Biochemist: The target is a rhodanese domain-containing protein from Helicobacter: MQLKGKNNLSLATPIYVNDLENQKFLIVDIRDEEDFKAAHIKDSIHLTSAQDVYQYAKSHQDEKILLVCYSGHTASVLGTHLIEAGCKNIYYFDDYFAHFELLGFLG

The starting design is a 79-residue minibinder: MLTREQKLEILKKFFAPEGLTAEETVDDVYDFMKKNGASNKEILTVLGALYYALEKYDDEMHRQKKKELKKMMKKVKKQ

The predicted pose of the binder on its target:
Amino acid sequence: MQLKGKNNLSLATPIYVNDLENQKFLIVDIRDEEDFKAAHIKDSIHLTSAQDVYQYAKSHQDEKILLVCYSGHTASVLGTHLIEAGCKNIYYFDDYFAHFELLGFLG
Amino acid sequence: MLTREQKLEILKKFFAPEGLTAEETVDDVYDFMKKNGASNKEILTVLGALYYALEKYDDEMHRQKKKELKKMMKKVKKQ
């Protein structure tokens, strides 16, 4: 297994800002509800439990699921758990949420 | 106004500094924005966004960066 991202050994696939331009993702924001309500990526949904994310991923197996947290770490860990549980379409944003704010992705 | 490419460079400088201290990192980001013609309002907006991006982290490097961002924001407000 090849090491991925910032010292995180995740089984899910890391995604960086430049990767967003050429791929379509269903974006799942796993940050705190307060932060999601204050501002979030356009069209993203908020899910905070691993079970809910698992069910969402299983329901959308033909789509790429992009997990977004504050820095990539929590998303990378959850991504590994989802892969271990049998999901195959799991990606995580492997950088700070500030990228979305500064680059105009918020809706 | 800062371009998309300039904002990506700012993010790289701030989150992946190569051997710089927190103070040097913040100075480098500020200098880059000034060099590219950012107004004080734009600079404060960017520094504020970077500060709040670190709010959820509690390691020493992030604390040092938050401290230096706050110092720079005060400096810019006095200009």
């Amino acid at each position: 297994m090849q090491l991925k991202g910032k010292n995180n050994l995740s089984l899910a696939t890391p995604i960086y800002v430049n990767d967003l331009e050429n791929q379509k993702f269903l974006i799942v924001d796993i940050r705190d509800e307060e932060d999601f309500k204050a501002a979030h990526i356009k069209d993203s949904i908020h899910l905070t439990s691993a079970q809910d994310v698992y069910q969402y991923a299983k329901s959308h197996q033909d789509e790429k699921i992009l997990l977004v947290c504050y820095s990539g770490h929590t998303a990378s860990v959850l991504g590994t758990h989802l892969i271990e549980a049998g999901c195959k379409n799991i990606y995580y944003f492997d950088d700070y949420f500030a990228h979305f704010e500064l680059l105009g992705f918020l809706g | 106004m800062l371009t998309r490419e300039q904002k990506l460079e700012i993010l790289k400088k701030f989150f992946a500094p190569e051997g710089l201290t927190a103070e040097e990192t913040v100075d480098d980001v500020y200098d880059f924005m000034k060099k590219n013609g950012a107004s004080n309002k734009e600079i404060l907006t960017v520094l504020g966004a970077l500060y709040y991006a670190l709010e959820k982290y509690d390691d020493e490097m992030h604390r040092q960066k938050k401290k230096e961002l706050k110092k720079m924001m005060k400096k810019v407000k006095k200009q």

How does it sit on the target?

Structural biologist: It has no placement we can trust. Every structure and binding outcome we discuss comes from computational prediction, not measurement. Each variant is built on, and compared with, the best design so far, the incumbent.

Biochemist: What happens with L11K and F15I in the binder's helix 1, plus L50R and A53S in helix 3?

Structural biologist: Together they are predicted to impair binding, so the start stays. Neither design docks reliably, leaving no contacts to explain it. Replacing two leucines with charged residues may cost hydrophobic packing.

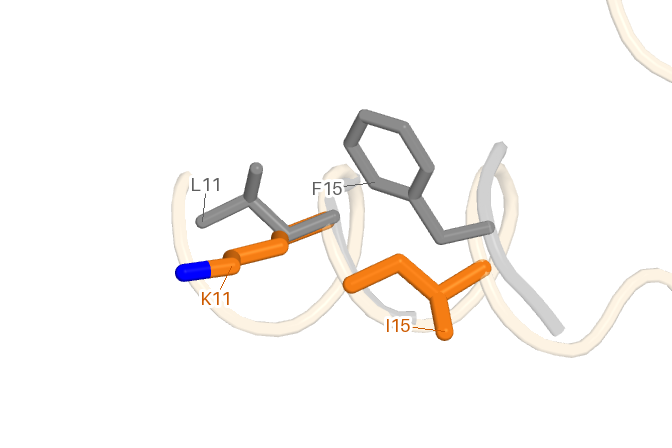
L11K and F15I are shown with the old binder laid onto the new pose, old side chains gray and new ones orange; target residues, otherwise blue, are too distant to draw. Throughout, dashed lines are the polar contacts of just the one model drawn; the discussion ignores those that don't recur across predictions.

Biochemist: And K7E, in helix 1?

Structural biologist: It is computed to be unfavorable and is dropped. The charge goes from positive to negative, but with both placements uncertain, I can't tie that to any target residue.

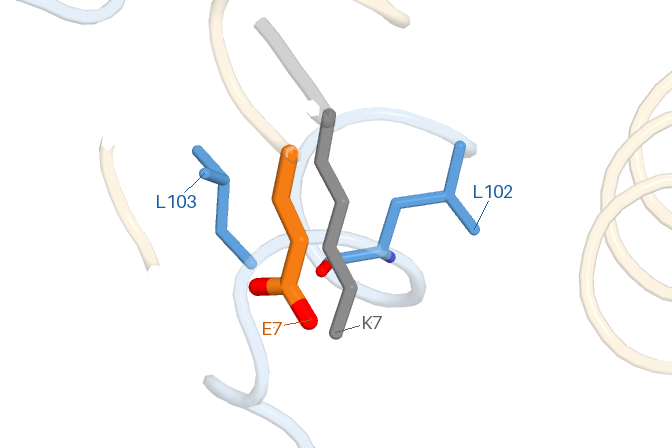
K7E is shown with target Leu102 and Leu103.

Biochemist: What about R4N, K7Y and L8F in helix 1, with A49S in helix 3?

Structural biologist: That set is predicted to impair binding too. It removes two positive charges and adds two rings and a small polar side chain. The docking remains unresolved, so the cause does as well.

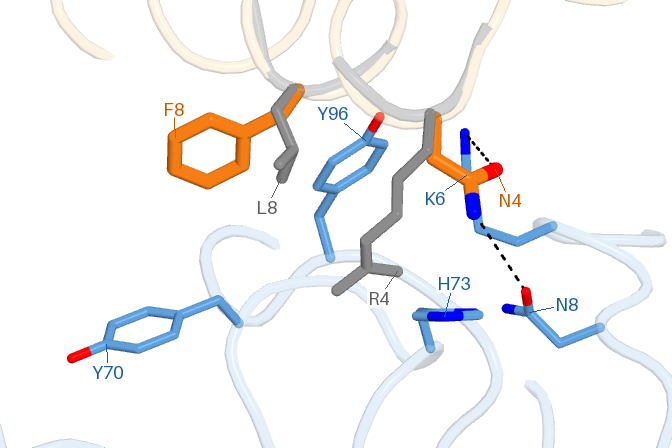
L8F and R4N appear with target Lys6, Asn8, Tyr70, His73 and Tyr96, the old binder laid onto the new pose.

Biochemist: How does L11F fare?

Structural biologist: The change is computed to be unfavorable, and the start remains the incumbent. Phenylalanine keeps the position hydrophobic but is larger and flatter than leucine. Shape may matter, though there are no dependable contacts to check.

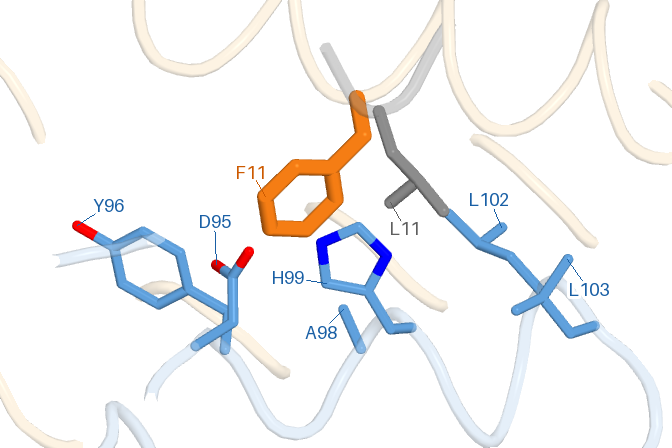
L11F is shown with target Asp95, Tyr96, Ala98, His99, Leu102 and Leu103.

Biochemist: What about A49I, in helix 3?

Structural biologist: It is predicted to improve binding greatly, and this variant becomes the incumbent. Where the alanine version has no settled position, the binder now docks convincingly, with its Ile49 against Glu101 and Leu102 on a target helix. The larger hydrophobic side chain probably fills space beside the leucine and the glutamate's carbon chain that a methyl group cannot reach.

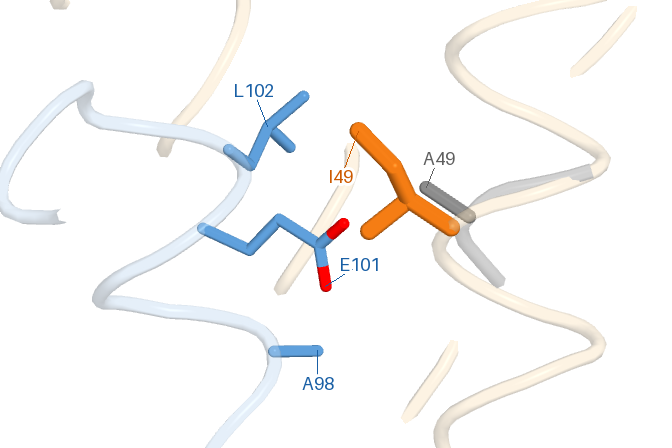
A49I is shown with target Ala98, Glu101 and Leu102.

Biochemist: And I10A, in helix 1?

Structural biologist: That is computed to be strongly unfavorable, so Ile10 stays. The isoleucine only grazes target Leu102, and alanine makes no lasting contact. So small a loss hardly explains the result; Ile10 may instead support the binder's own fold.

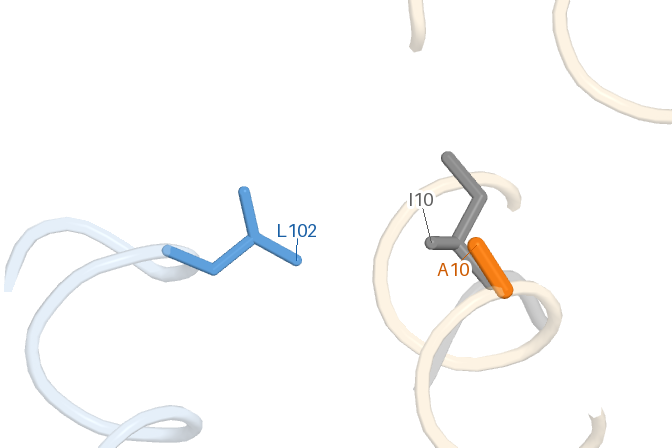
I10A is shown with target Leu102.

Biochemist: What does K56G do, in the loop after helix 3?

Structural biologist: It is predicted to impair binding severely and is rejected. Binder Lys56 forms salt bridges with target Asp32 and Asp35 and lies against target Tyr70. Glycine loses all of that and may also loosen the loop. This variant cannot separate the effects of charge, packing and flexibility.

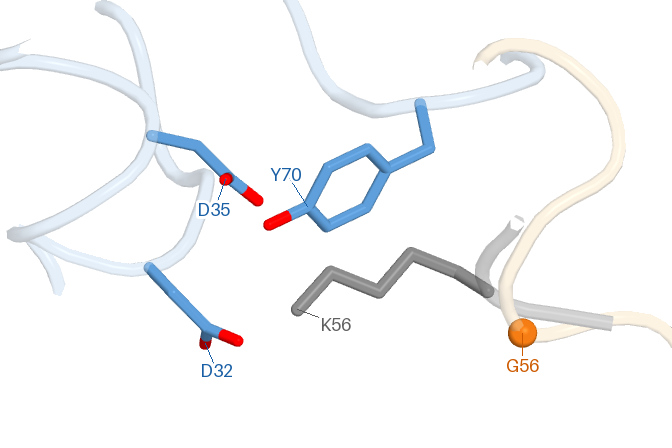
K56G appears with target Asp32, Asp35 and Tyr70.

Biochemist: And A16Y, in the loop after helix 1?

Structural biologist: This change is computed to be favorable and is carried forward. Alanine has no persistent partner, whereas Tyr16 rests on target Gly5 and Asp95 and hydrogen-bonds to both Asp95 and the backbone of target Lys6. A ring tipped with a hydroxyl seems well suited to bridging these two polar target loops.

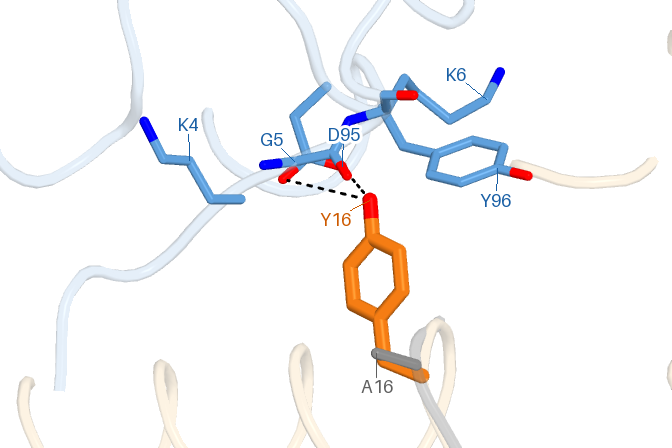
A16Y is shown with target Lys4, Gly5, Lys6, Asp95 and Tyr96.

Biochemist: What about Y16T at the same spot?

Structural biologist: Threonine is predicted to impair binding sharply, so Tyr16 stays. The tyrosine's packing and hydrogen bonds vanish, presumably because threonine holds its hydroxyl too close to the backbone. Binder Leu11 and Phe15 pick up contacts with target Leu103 and His99, respectively, without making up the loss.

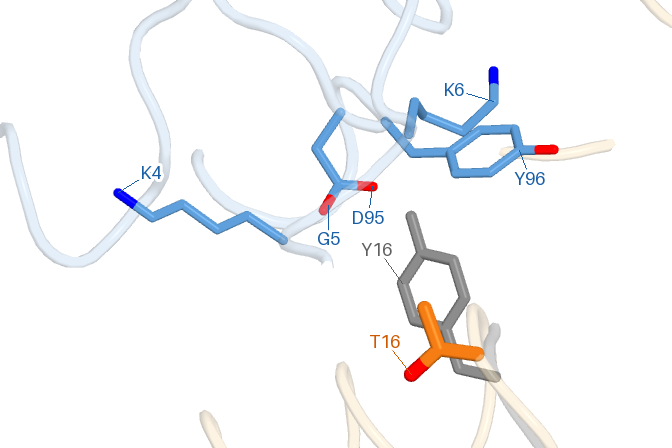
Y16T is shown with target Lys4, Gly5, Lys6, Asp95 and Tyr96.

Biochemist: Back in helix 1, how does K7A do?

Structural biologist: It is computed to be highly unfavorable, and we keep Lys7. The lysine lies across target Leu102 and Leu103, while alanine reaches only Leu102, although binder Leu11 gains contact with Leu103. Lysine's long carbon chain probably serves as a hydrophobic surface here, leaving its charged tip near water.

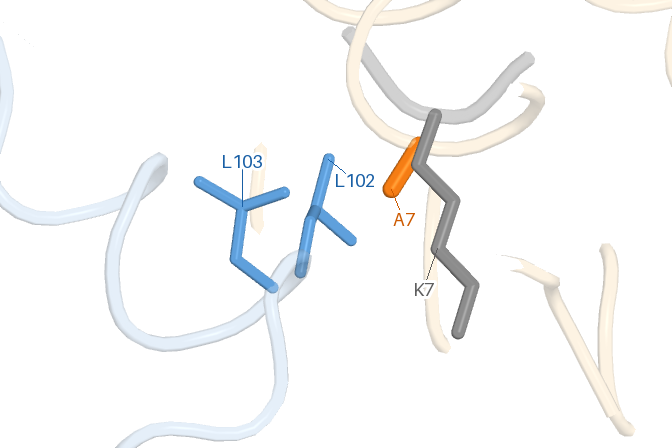
K7A appears with target Leu102 and Leu103.

Biochemist: Suppose we combine L8V and F15V in helix 1, Y16W in the loop and Y52T in helix 3?

Structural biologist: The combination is predicted to impair binding greatly and is discarded. In the incumbent, Leu8 meets target Val17 and Leu103, Phe15 meets target Tyr96 and Ala98, Tyr16 bridges the target loops, and Tyr52 hydrogen-bonds to target Asp35. The variant cannot be placed reliably. Three side chains shrink and tryptophan lacks tyrosine's hydroxyl, so any of the four could contribute.

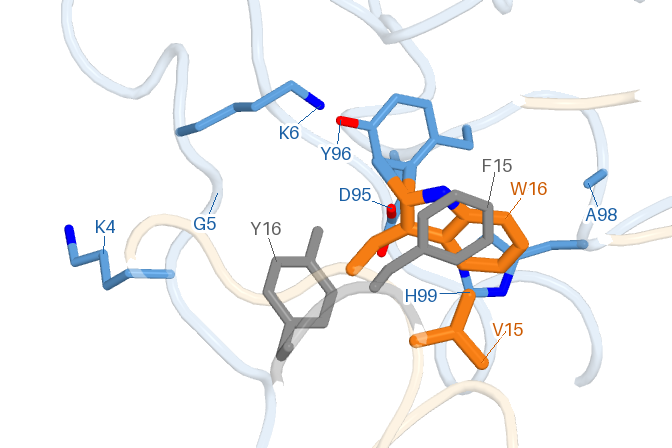
Y16W and F15V are shown with target Lys4, Gly5, Lys6, Asp95, Tyr96, Ala98 and His99.

Biochemist: And K12Q in helix 1, Y52R in helix 3, and K56L and Y57F in the following loop?

Structural biologist: As a group they are predicted to improve binding, and all four enter the incumbent. Binder Lys12 has no stable partner, but Gln12 nestles against target Leu3 and Lys4 and hydrogen-bonds to the Lys4 backbone. Arg52 trades tyrosine's hydrogen bond to target Asp35 for a salt bridge with target Glu101.

Leu56 gives up the lysine's salt bridges yet stays on target Tyr70, which suggests that glycine's problem there is lost packing or added flexibility. Phe57 still touches target Ser71, but loses the hydrogen bond to it and the contact with target Tyr96. Elsewhere, binder Glu9 reaches target Met1, and Ile49 adds target Ala98. No single change can take the credit.

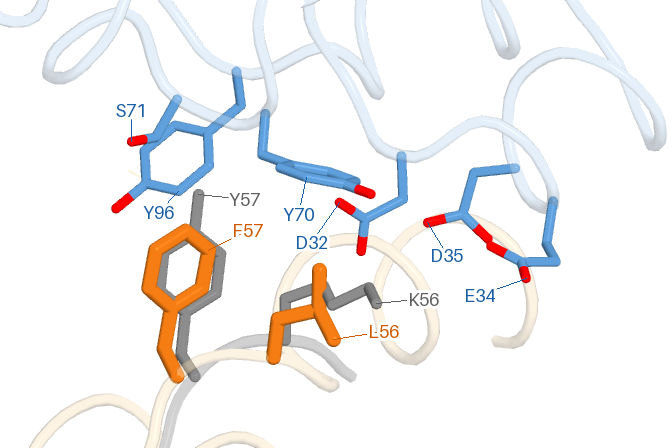
K56L and Y57F are shown with target Asp32, Glu34, Asp35, Tyr70, Ser71 and Tyr96.

Biochemist: What does R52N do from there?

Structural biologist: It is computed to be very unfavorable, so Arg52 remains. Short, neutral asparagine loses the salt bridge to target Glu101 and finds no replacement. Binder Phe57 regains target Tyr96, but helix 1 loses its contacts with target Met1 and Leu3 and its hydrogen bond to Lys4. The salt bridge may therefore help seat the whole binder.

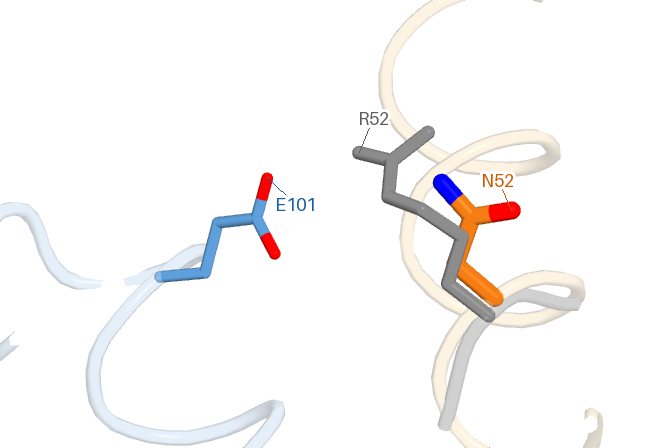
R52N is shown with target Glu101.

Biochemist: And A53G, next door in helix 3?

Structural biologist: Glycine is predicted to impair binding and is not kept. Either residue only brushes target Tyr96 and Ala98, so local contacts explain little. Binder Phe15, Leu54 and Phe57 gain packing while Glu9, Leu11 and Gln12 lose some. Glycine's tendency to destabilize helices is a plausible cause.

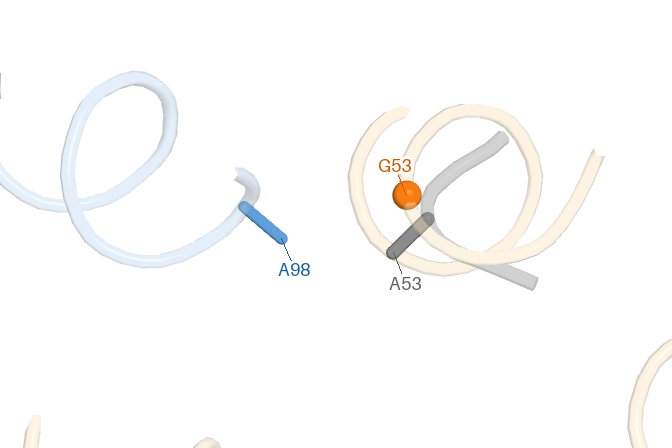
A53G appears with target Ala98.

Biochemist: How about Q12Y, in helix 1?

Structural biologist: That change is computed to be strongly unfavorable, leaving the incumbent in place. Tyrosine keeps target Leu3 but loses glutamine's packing and backbone hydrogen bond at target Lys4. Binder Glu9 leaves target Met1, and Tyr16 loses target Gly5 and its bond to the Lys6 backbone. The bulky ring may displace the target's N-terminal stretch.

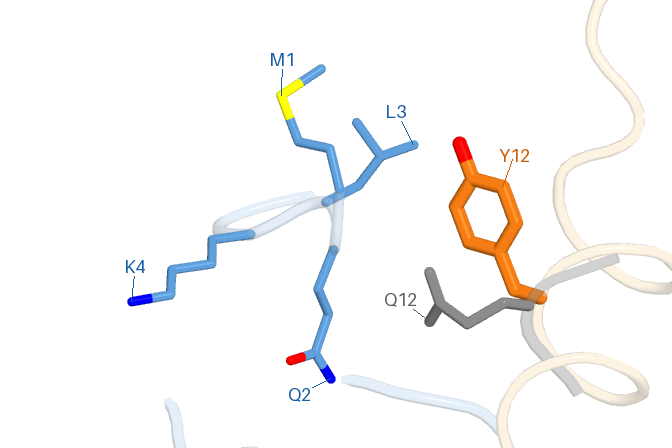
Q12Y is shown with target Met1, Gln2, Leu3 and Lys4.

Biochemist: What about L8P, L11N and F15Y in helix 1, with F57Y in the loop after helix 3?

Structural biologist: They are predicted to impair binding severely, and none is retained. The incumbent's Leu11 sits among target Ala98, His99, Leu102 and Leu103, flanked by binder Leu8 and Phe15, while Phe57 touches target Ser71. The variant has no credible docking. Proline may disrupt the helix, and asparagine puts a polar group on a hydrophobic face, but neither effect is isolated.

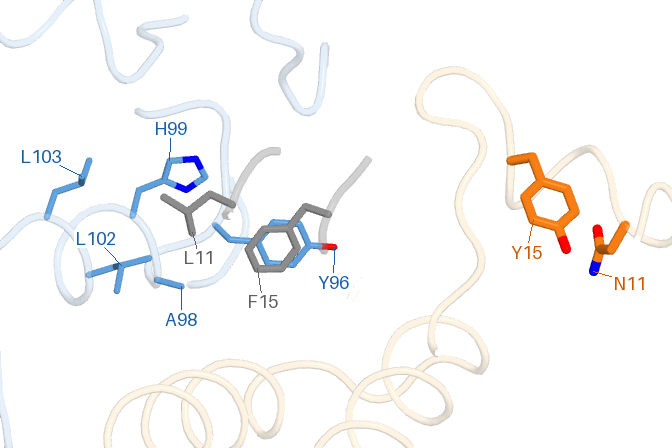
L11N and F15Y appear with target Tyr96, Ala98, His99, Leu102 and Leu103, the variant laid onto the earlier design's pose.

Biochemist: And I49V, in helix 3?

Structural biologist: Valine is computed to be highly unfavorable, so Ile49 stays. Just one carbon smaller, it keeps target Glu101 but loses Ala98 and Leu102. Binder Glu9 and Gln12 also lose contacts at the target's N-terminus, though Tyr16 gains packing on target Lys6 and Phe57 on target Tyr96. Taken with the alanine version, this suggests the site needs isoleucine's reach.

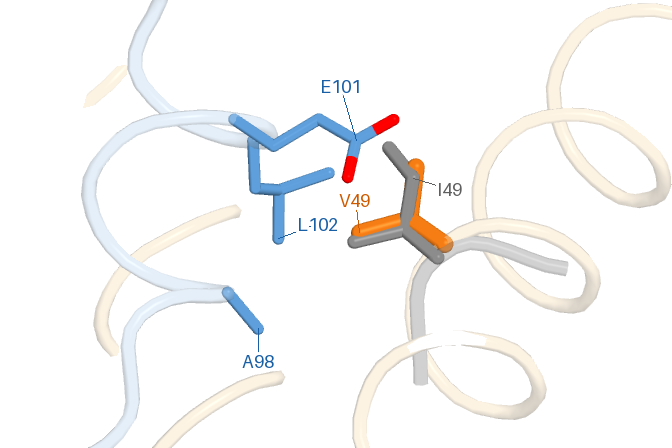
I49V is shown with target Ala98, Glu101 and Leu102.

Biochemist: What happens with Q12N, in helix 1?

Structural biologist: It is predicted to impair binding, and Gln12 is kept. Asparagine merely skims target Lys4, losing the backbone hydrogen bond and the packing on target Leu3. Binder Glu9 parts from target Met1, while Phe57 gains target Tyr96. The same amide on a shorter stalk apparently falls short of its partner.

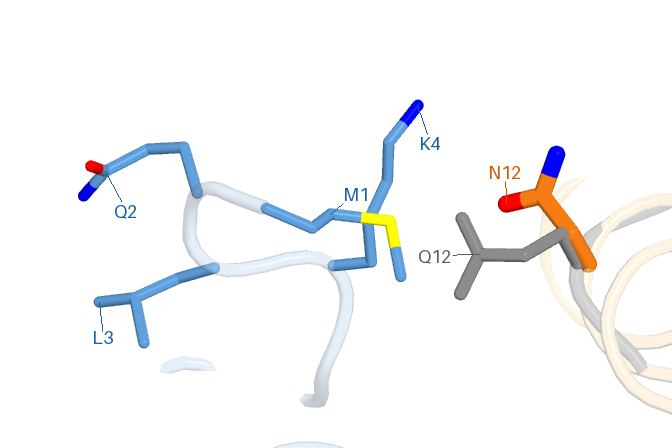
Q12N appears with target Met1, Gln2, Leu3 and Lys4.

Biochemist: And Y16N, in the loop after helix 1?

Structural biologist: This variant is computed to be strongly unfavorable and is set aside. Asparagine hydrogen-bonds to the backbone of target Lys4, but forfeits tyrosine's packing on Lys4, Gly5 and Asp95 and its bonds to Lys6 and Asp95. Binder Leu8 gains target Met1 and Phe15 gains target His99, while Leu11 loses target Ala98. Like threonine, asparagine seems too small to span both loops.

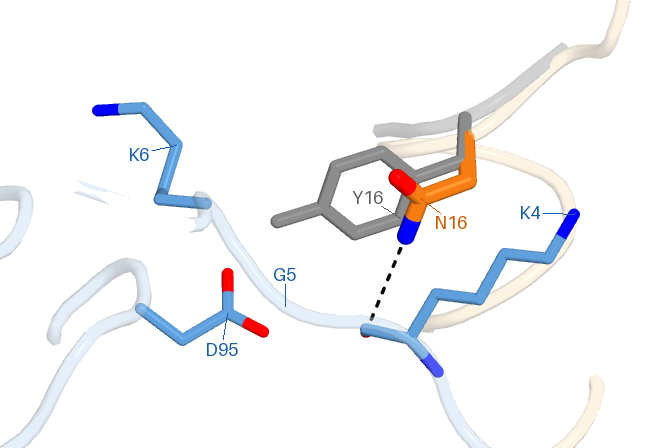
Y16N is shown with target Lys4, Gly5, Lys6 and Asp95.

Biochemist: Which design is best overall?

Structural biologist: The one carrying K12Q, A16Y, A49I, Y52R, K56L and Y57F. Together these are predicted to improve binding greatly over the start, with a confidently modelled interface. Its sequence is: MLTREQKLEILQKFFYPEGLTAEETVDDVYDFMKKNGASNKEILTVLGILYRALELFDDEMHRQKKKELKKMMKKVKKQ

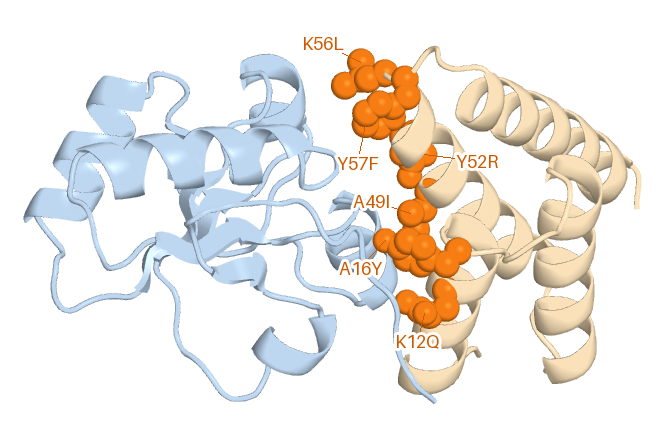
The whole final complex is shown with the target pale blue, the binder pale orange and side chains that differ from the start as orange spheres.

Biochemist: So what does this target want from a binder?

Structural biologist: The predictions favor close packing over the target helix bearing Ala98, Leu102 and Leu103. On the binder, that means isoleucine at 49, leucine at 11 and lysine's long chain at 7, with Ile10 and Ala53 as likely structural support. Hydrophobic Leu8 and Phe15 extend that face, though neither is changed alone.

Around it, they favor polar side chains with enough reach: Gln12 to the target's Lys4 backbone, Tyr16 between target Lys6 and Asp95, and Arg52 to target Glu101. Binder Arg4 and Glu18 add modelled salt bridges to target Glu21 and Lys4, respectively. Position 56 appears to need a side chain that covers target Tyr70, but not necessarily a charge.

They disfavor shortening the side chains at 7, 10, 12, 16, 49 and 52, placing an aromatic ring at 11 or 12, and putting glycine at 53 or 56.